Client: The residue that catches my eye on this HNH nuclease is a phenylalanine on the helix near its C-terminus. I have a 76-residue minibinder aimed at that region.

Target sequence: MKPDIDHDQLTTLLHYDPDTGEFTQKLRWWNRKPGDKPGGKTPQGYWYIGVGGKQYPAHRLAWFYVHKNWPNGDIDHINRNRLDNRIANLREVTRSRNLHNTSDQNPVSGHKGVYMTKEKTWEARIMVDYVDYRLGRYRNPEDAADARKFAEKLFFGS

Starting binder: MSSDQILAAGRHFKRILEERNIRPDDPAEMLISFVNLKGGQISLDELVERIVAQMPERADEARRLLEREIRRAERQ

The predicted pose of the binder on its target:
């Protein structure tokens, strides 16, 4: 899915250093100031950044920042370090499905698309058109996994 | 409503919107509302309001169609 922001908006709001792979804020926003590191880490080890009211994976934003075009396929980390978003460590890969590159379960929860929050609850998420949607928070991981599985049936018909 | 009833209502409503060329503003948000209902996070009343909000120009029609599909699913 194409992002809601264009390249000019992205470069106005954030600075990306391709040699370190880090984003920093250019503008003061709430309790953050220019130079601060925006976003946060997911339980799966990806960095996500909120821009324009939506959450985006930092590695896809890095690709867009450098190449001025949203990636057509998945962006893979060459050294498998999901926090290493240097442009030299990113590559675009071709996929035949709208599922990301592995069916592996999340190591912490044991369930695909289920992540522990800071508050020690469990959040179910689903990827649709390269945007990660939050399905809800649950007291135990099995309920989050059930929600994720139910969402798959609704979104994908099976 | 059981999980299977909610799934049926959601799938049937999606199909009906497609047949009538009613396009929700955010189809993913509409579908997530069914997930939230299944998970006990929202009530039926809140499901209806969230979904109808996705098609404001046809809100009355969407409400009638959705409530009909909910009633149908409950009888199965």
């Amino acid at each position: 899915m194409k992002p809601d922001i264009d390249h000019d908006q992205l470069t106005t709001l954030l600075h990306y250093d391709p040699d370190t792979g880090e984003f920093t804020q250019k503008l003061r926003w709430w309790n953050r100031k220019p130079g601060d590191k925006p976003g946060g880490k997911t339980p799966q080890g990806y960095w996500y950044i909120g821009v324009g009211g939506k959450q985006y994976p930092a590695h896809r934003l890095a690709w867009f920042y450098v190449h001025k075009n949203w990636p057509n396929g998945d962006i893979d980390h060459i050294n498998r370090n999901r926090l290493d978003n240097r442009i030299a460590n990113l590559r675009e890969v071709t996929r035949s499905r709208n599922l990301h590159n592995t069916s592996d379960q999340n190591p912490v929860s044991g369930h695909k698309g289920v992540y522990m929050t800071k508050e020690k609850t469990w959040e179910a998420r689903i990827m649709v058109d390269y945007v990660d949607y939050r399905l809800g928070r649950y007291r135990n991981p099995e309920d989050a996994a059930d929600a994720r599985k139910f969402a798959e049936k609704l979104f994908f018909g099976s | 409503m059981s999980s299977d009833q909610i799934l049926a209502a959601g799938r049937h409503f999606k199909r009906i919107l497609e047949e009538r060329n009613i396009r929700p503003d955010d189809p993913a948000e509409m579908l997530i509302s069914f997930v939230n209902l299944k998970g006990g996070q929202i009530s039926l009343d809140e499901l209806v309001e969230r979904i109808v909000a996705q098609m404001p120009e046809r809100a009355d029609e969407a409400r009638r169609l959705l409530e009909r599909e909910i009633r149908r699913a409950e009888r199965q």

Consultant: That is the target's Phe150, which meets Ile6 and Leu7 from the binder's first helix and Val35 and Lys38 from its second. Beside it lie the target's Leu154 and Phe155 and a strand running from Tyr133 to Tyr138. All the structures and binding effects we discuss are model predictions, and experiments could show something different.

Client: The binder's Lys38 lies against the target's Phe150. Does K38Q sacrifice predicted binding strength?

Consultant: Yes, predicted strength falls. The mutant cannot be placed reliably on the target, so its contacts are unknown. Lysine can lay its long hydrocarbon stem along an aromatic ring, and the shorter, uncharged glutamine may do that less well.

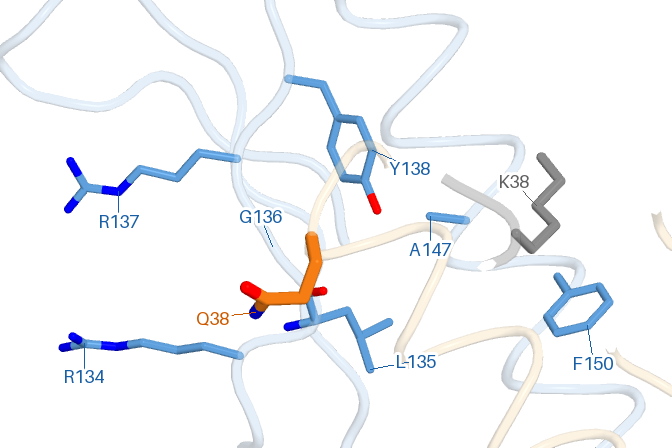
K38Q near the target's Ala147 and Phe150, with the old side chain in gray, the new one in orange and target residues in blue. The close-ups each come from a single predicted structure, whose polar contacts are dashed; a bond that most other predictions lack is treated as absent in the text.

Client: Suppose that same lysine on Phe150 becomes an aromatic. Is K38Y predicted to be the better binder?

Consultant: No, it is predicted to be far worse, with no dependable binding geometry. Two rings can stack, but tyrosine's rigid bulk may not fit where a flexible lysine does. Like glutamine, it also gives up the positive charge.

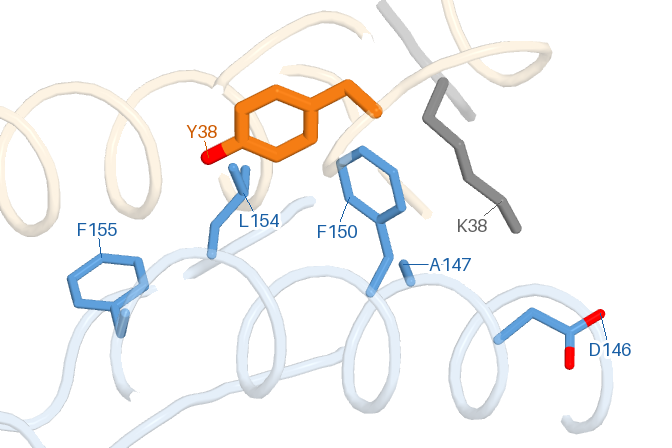
K38Y with the target's Asp146, Ala147 and Phe150.

Client: The binder's Arg11, in the first helix, hydrogen bonds to the backbone of the target's Lys153 and Gly157. If we introduce R11E, should we expect improvement?

Consultant: No, expect a steep decline. The mutant's position is uncertain, but chemistry suggests a reason. Arginine can donate hydrogen bonds to backbone carbonyls at the end of a helix, whereas glutamate would face those oxygens with a negative charge.

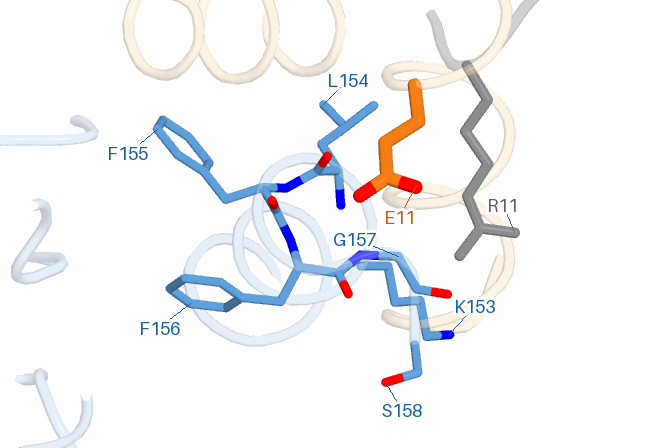
R11E beside the target's Lys153, Gly157 and Ser158.

Client: The binder's Val35 sits among the target's Ala147, Phe150 and Ala151. So if I introduce V35L, does predicted binding go down?

Consultant: Yes, it drops, and no trustworthy arrangement emerges. The small target alanines leave a shallow hollow on the helix. Valine probably fills it already, so a longer leucine could hold the partners apart.

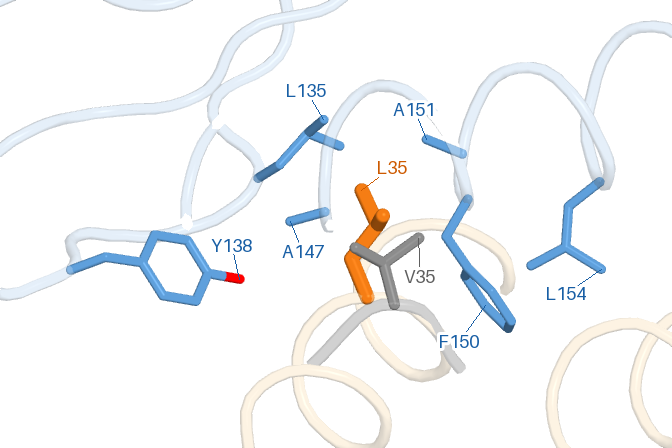
V35L facing the target's Ala147, Phe150 and Ala151.

Client: Leu7 of the binder touches the target's Phe150, Lys153 and Leu154. Does L7A cost binding strength?

Consultant: Yes, the predicted loss is large, and the way this mutant docks is unresolved. Alanine presumably cannot reach across the nonpolar patch formed by the ring, the leucine and the lysine's stem.

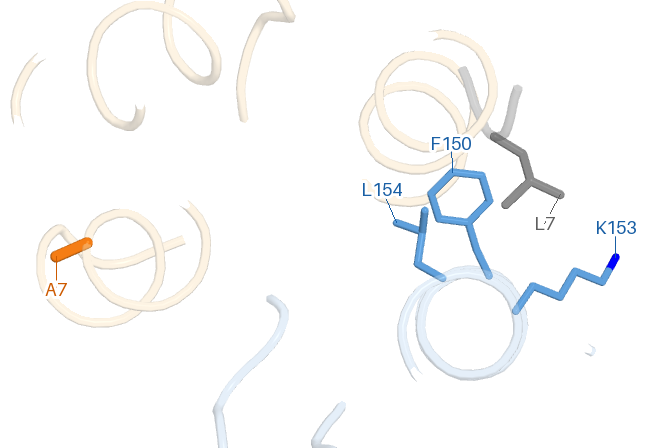
L7A opposite the target's Phe150, Lys153 and Leu154.

Client: The binder's Lys14, further along the first helix, only grazes the target's Leu154. Is K14R predicted to bind better?

Consultant: No, it is predicted to bind much worse, and it has no reliable placement. The charge is conserved and the original contact is marginal, so the contacts don't explain this result.

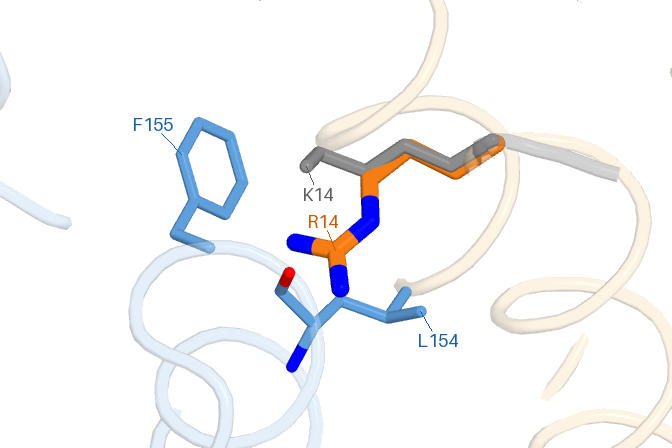
K14R near the target's Leu154 and Phe155.

Client: Asp26, in a binder loop, makes no lasting contact with the target. Should we expect D26N to improve things?

Consultant: Yes, a large improvement is expected, and this becomes the best design so far. Asn26 just brushes the target's Tyr133, too little to explain the gain. Removing a negative charge may suit the surroundings, or the amide may settle the loop ahead of the second helix, but both are guesses.

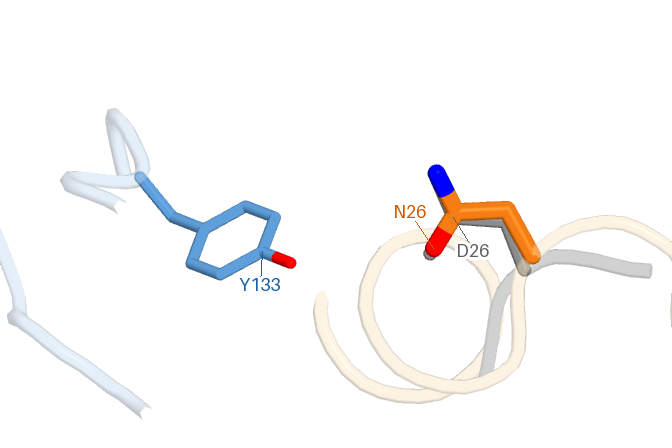
D26N next to the target's Tyr133.

Client: With Asn26 in place, the binder's Lys38 still rests on the target's Phe150. If I introduce K38Q now, does predicted binding go down?

Consultant: Yes, it drops sharply against the best design so far, again without a clear docking arrangement. The same replacement hurts in both backgrounds, which suggests that the lysine itself matters.

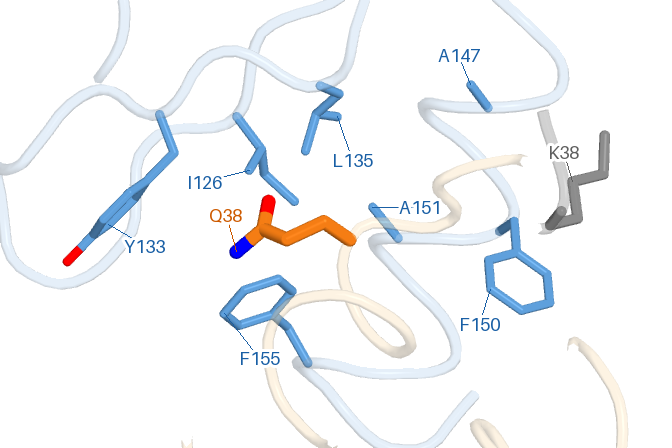
K38Q in the Asn26 design, with the target's Ala147, Phe150 and Ala151.

Client: The binder's Phe34, in the second helix, leans on the target's Leu154. Does F34E sacrifice strength?

Consultant: Yes, predicted strength falls a long way, and the complex is too uncertain to read contacts from. A carboxylate is a poor partner for leucine, and losing the ring might also loosen the binder's own core.

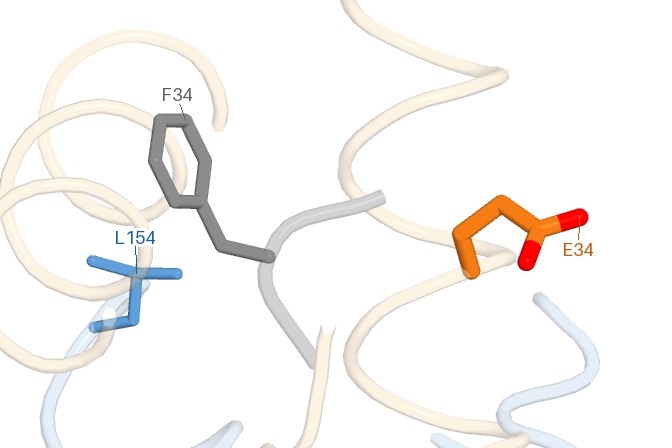
F34E beside the target's Leu154.

Client: In the best design so far, the binder's Asn36 hydrogen bonds to the backbone of the target's Leu135. Is N36F the better binder in the predictions?

Consultant: No, it is predicted to be far worse, with no well-defined placement. The edge of a strand offers backbone groups that an amide can pair with. A phenyl ring cannot make that bond and may crowd the strand too.

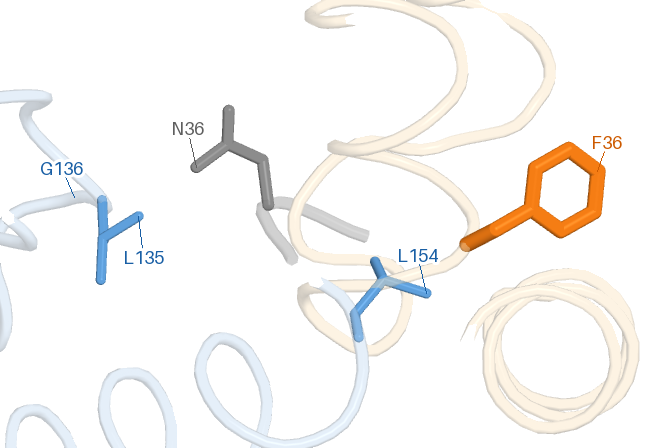
N36F near the target's Leu135 and Gly136.

Client: Gln41, in the loop after the binder's second helix, hydrogen bonds to the backbone of the target's Arg137 and lies against Tyr138. With Q41L, should we expect improvement?

Consultant: Yes, improvement is expected, so the best design so far now carries D26N and Q41L. Leu41 gives up the hydrogen bond and nestles against the target's Gly136 and Tyr138. Glycine leaves an open surface beside the ring, and covering it with a nonpolar group is probably worth more than a bond that water can also supply.

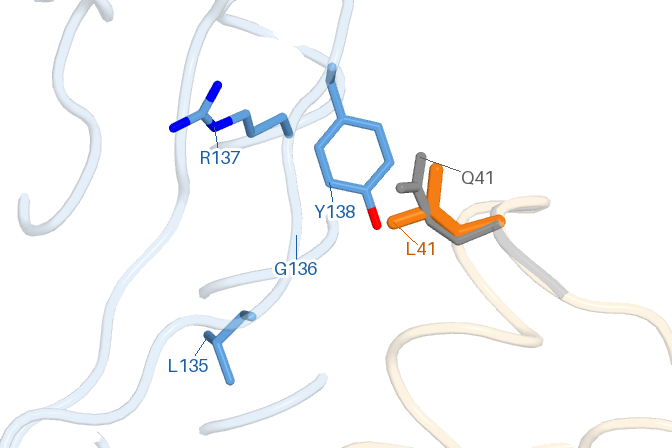
Q41L along the target's Gly136, Arg137 and Tyr138.

Client: Back to the binder's Lys38, still against the target's Phe150. If I introduce K38H, does predicted binding go down?

Consultant: Yes, it drops steeply, and the mutant's position is in doubt. Histidine is shorter, stiffer and mostly neutral. Together with glutamine and tyrosine, it suggests a need for a long, flexible, positive side chain, perhaps partly because the target's Asp146 is nearby.

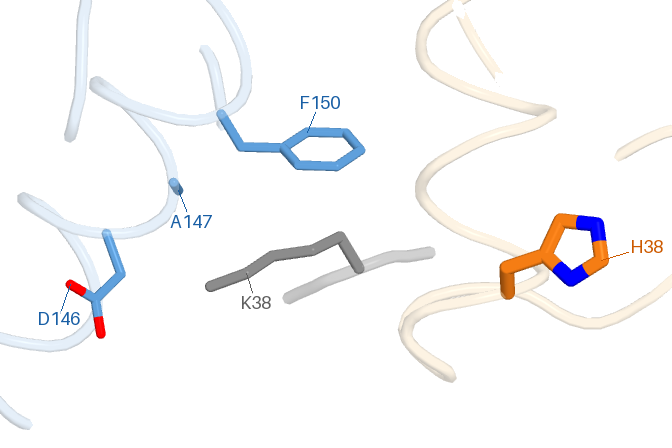
K38H with the target's Asp146, Ala147 and Phe150.

Client: Consider the binder's Leu7 again, on the target's Phe150, Lys153 and Leu154. Does its isomer, L7I, sacrifice strength?

Consultant: Yes, a great deal of predicted strength goes. Ile7 keeps Phe150 and Lys153 but loses Leu154. The binder's Ser3 gains contact with Phe150, and its Arg11 touches and hydrogen bonds to the target's Gly157. However, the binder's Ala28 and Ile32 lose the target's Phe155, and Ile32 also loses Leu135. Branching close to the backbone seems to change how both helices sit. Given the alanine result, leucine's reach and shape both appear important.

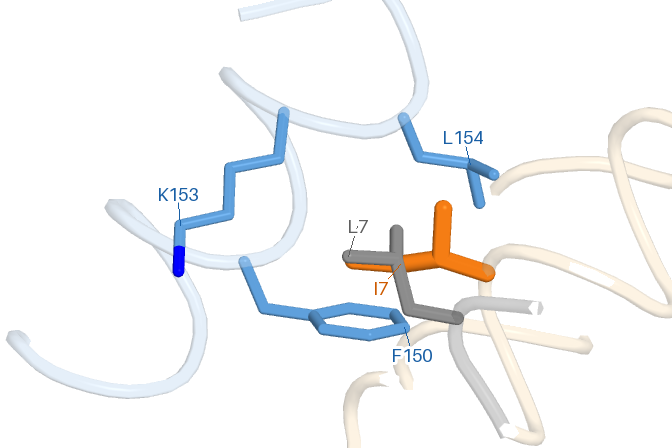
L7I opposite the target's Phe150, Lys153 and Leu154.

Client: Gly39, at the end of the binder's second helix, makes only glancing contact with the target's Tyr138. Is G39A predicted to be better?

Consultant: No, it is predicted to be worse. Ala39 does press against Tyr138, but the binder's Leu41 loses the target's Gly136. Even a methyl group may be enough to nudge the neighboring loop from its seat.

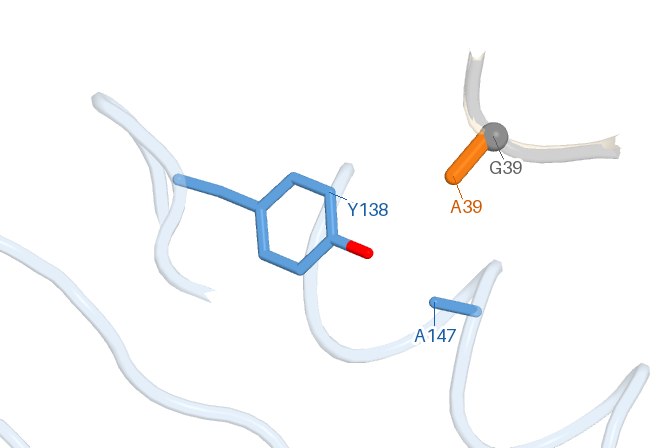
G39A near the target's Tyr138 and Ala147.

Client: And if that glycine beside Tyr138 takes a larger group, G39V, should we expect improvement?

Consultant: No, expect a large decline. Val39 contacts Tyr138, but the binder shifts. Its Leu41 loses both Gly136 and Tyr138, and its Val35 loses Ala147. A new salt bridge from the binder's Lys38 to the target's Asp146 does not compensate. The penalty grows from alanine to valine, suggesting there is little room for any side chain.

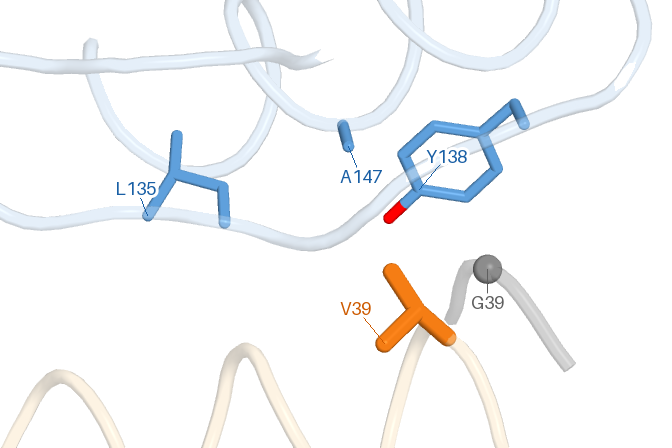
G39V with the target's Leu135, Tyr138 and Ala147.

Client: Ile32, in the binder's second helix, contacts the target's Tyr133, Leu135 and Phe155. If I introduce I32T, does predicted binding go down?

Consultant: Yes, it drops. Thr32 holds on to Leu135 but loses both aromatic partners. Threonine branches as isoleucine does, yet it is smaller and more polar, so it probably leaves this hydrophobic pocket underfilled.

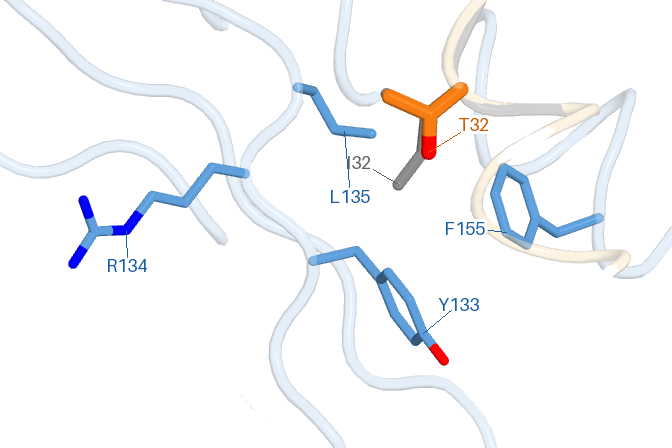
I32T among the target's Tyr133, Leu135 and Phe155.

Client: Now take that isoleucine among Tyr133, Leu135 and Phe155 the other way. Does I32F sacrifice strength?

Consultant: Yes, the predicted loss is large. Phe32 keeps those partners and also reaches the target's Ile126, Val128 and Ala151. The binder's Arg11 picks up the target's Ser158, and its Asn26 hydrogen bonds to Tyr133. These added contacts don't explain a decline. The ring may fit only with strain, and a longer contact list need not mean stronger predicted binding.

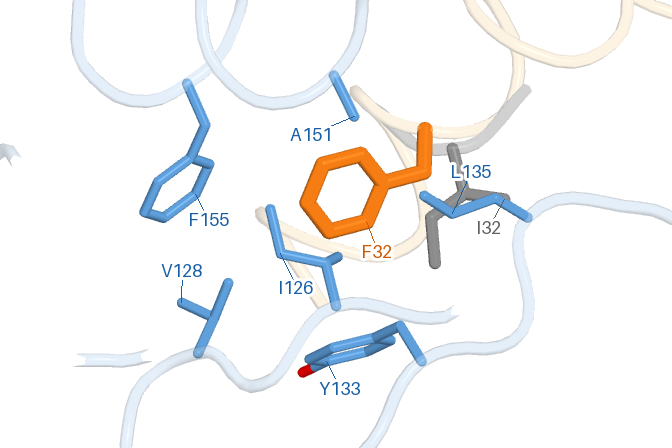
I32F with the target's Ile126, Val128, Tyr133, Leu135, Ala151 and Phe155.

Client: The binder's Glu29, early in the second helix, just skims the target's Tyr133. Is E29D predicted to be the better binder?

Consultant: No, it is predicted to be comparable, and the best design so far stands. Asp29 has no persistent target contact. The charge is unchanged, and that faint touch probably contributes little.

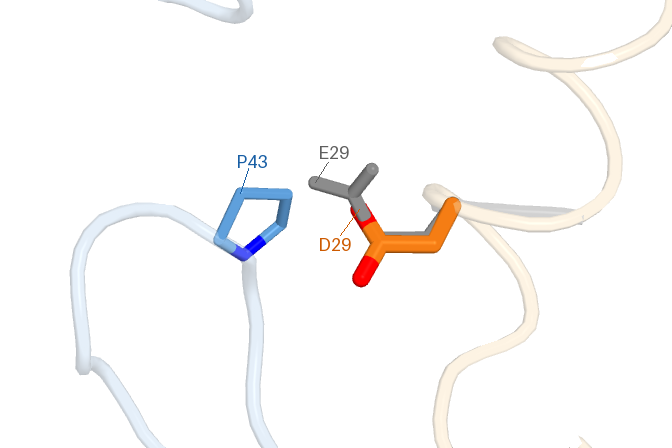
E29D with the target's Pro43.

Client: Glu57 is in a binder loop, with no stable contact to the target. Should we expect E57D to help?

Consultant: No, expect no meaningful change, so it is not carried forward. Asp57 does not engage the target either, as you might anticipate for a conservative replacement away from the interface.

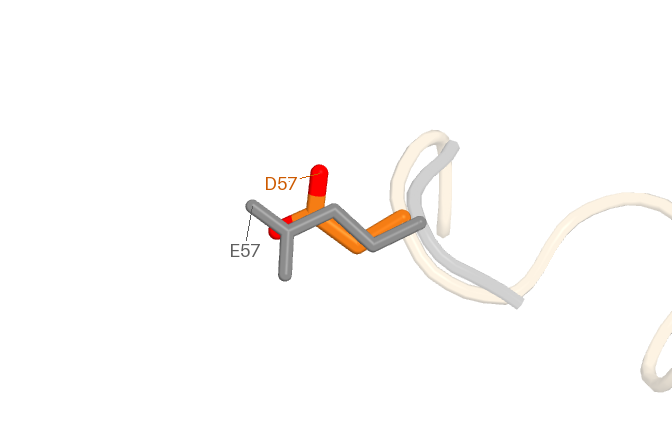
E57D, with no target residue close enough to be drawn.

Client: Which design comes out best overall?

Consultant: The one with D26N and Q41L. It is predicted to bind far better than the starting design, and its interface is modelled with confidence.

Final binder: MSSDQILAAGRHFKRILEERNIRPDNPAEMLISFVNLKGGLISLDELVERIVAQMPERADEARRLLEREIRRAERQ

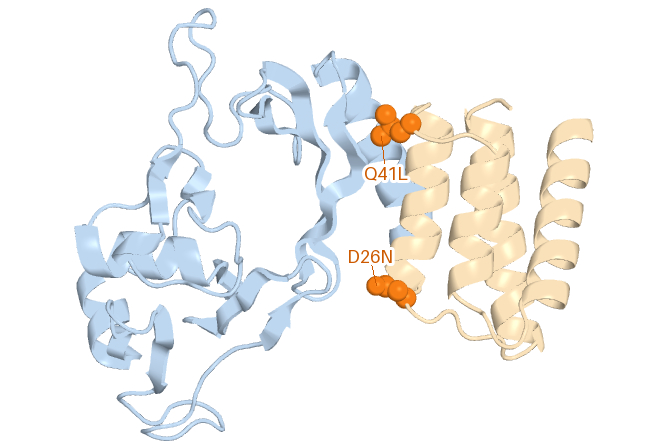
The final complex, with the target in pale blue, the binder in pale orange and the side chains changed by D26N and Q41L as orange spheres.

Client: So what does this target want from a binder?

Consultant: The predictions favor a closely fitted, mostly nonpolar face. Around the target's Phe150, that means binder Ile6, a leucine at 7 that reaches Leu154, a compact valine at 35 and a long, positive lysine at 38. The binder's Ala28, Leu31 and Ile32 cover the target's Phe155, with a medium-sized aliphatic group preferred at 32. At the target's Tyr138, they favor glycine at binder position 39 and leucine at 41, and near Tyr133, neutral asparagine over aspartate at 26.

They also favor keeping the binder's Arg11, Lys14, Phe34 and Asn36, although these are not among the final model's firm contacts and the structures of their mutants are uncertain. Avoid acids at 11 and 34, extra bulk at 32, 35, 36 and 39, and smaller side chains at 7 and 32. Even similar residues can be costly in the predictions, as at 7 and 14, while shortening the acids at 29 and 57 makes little difference.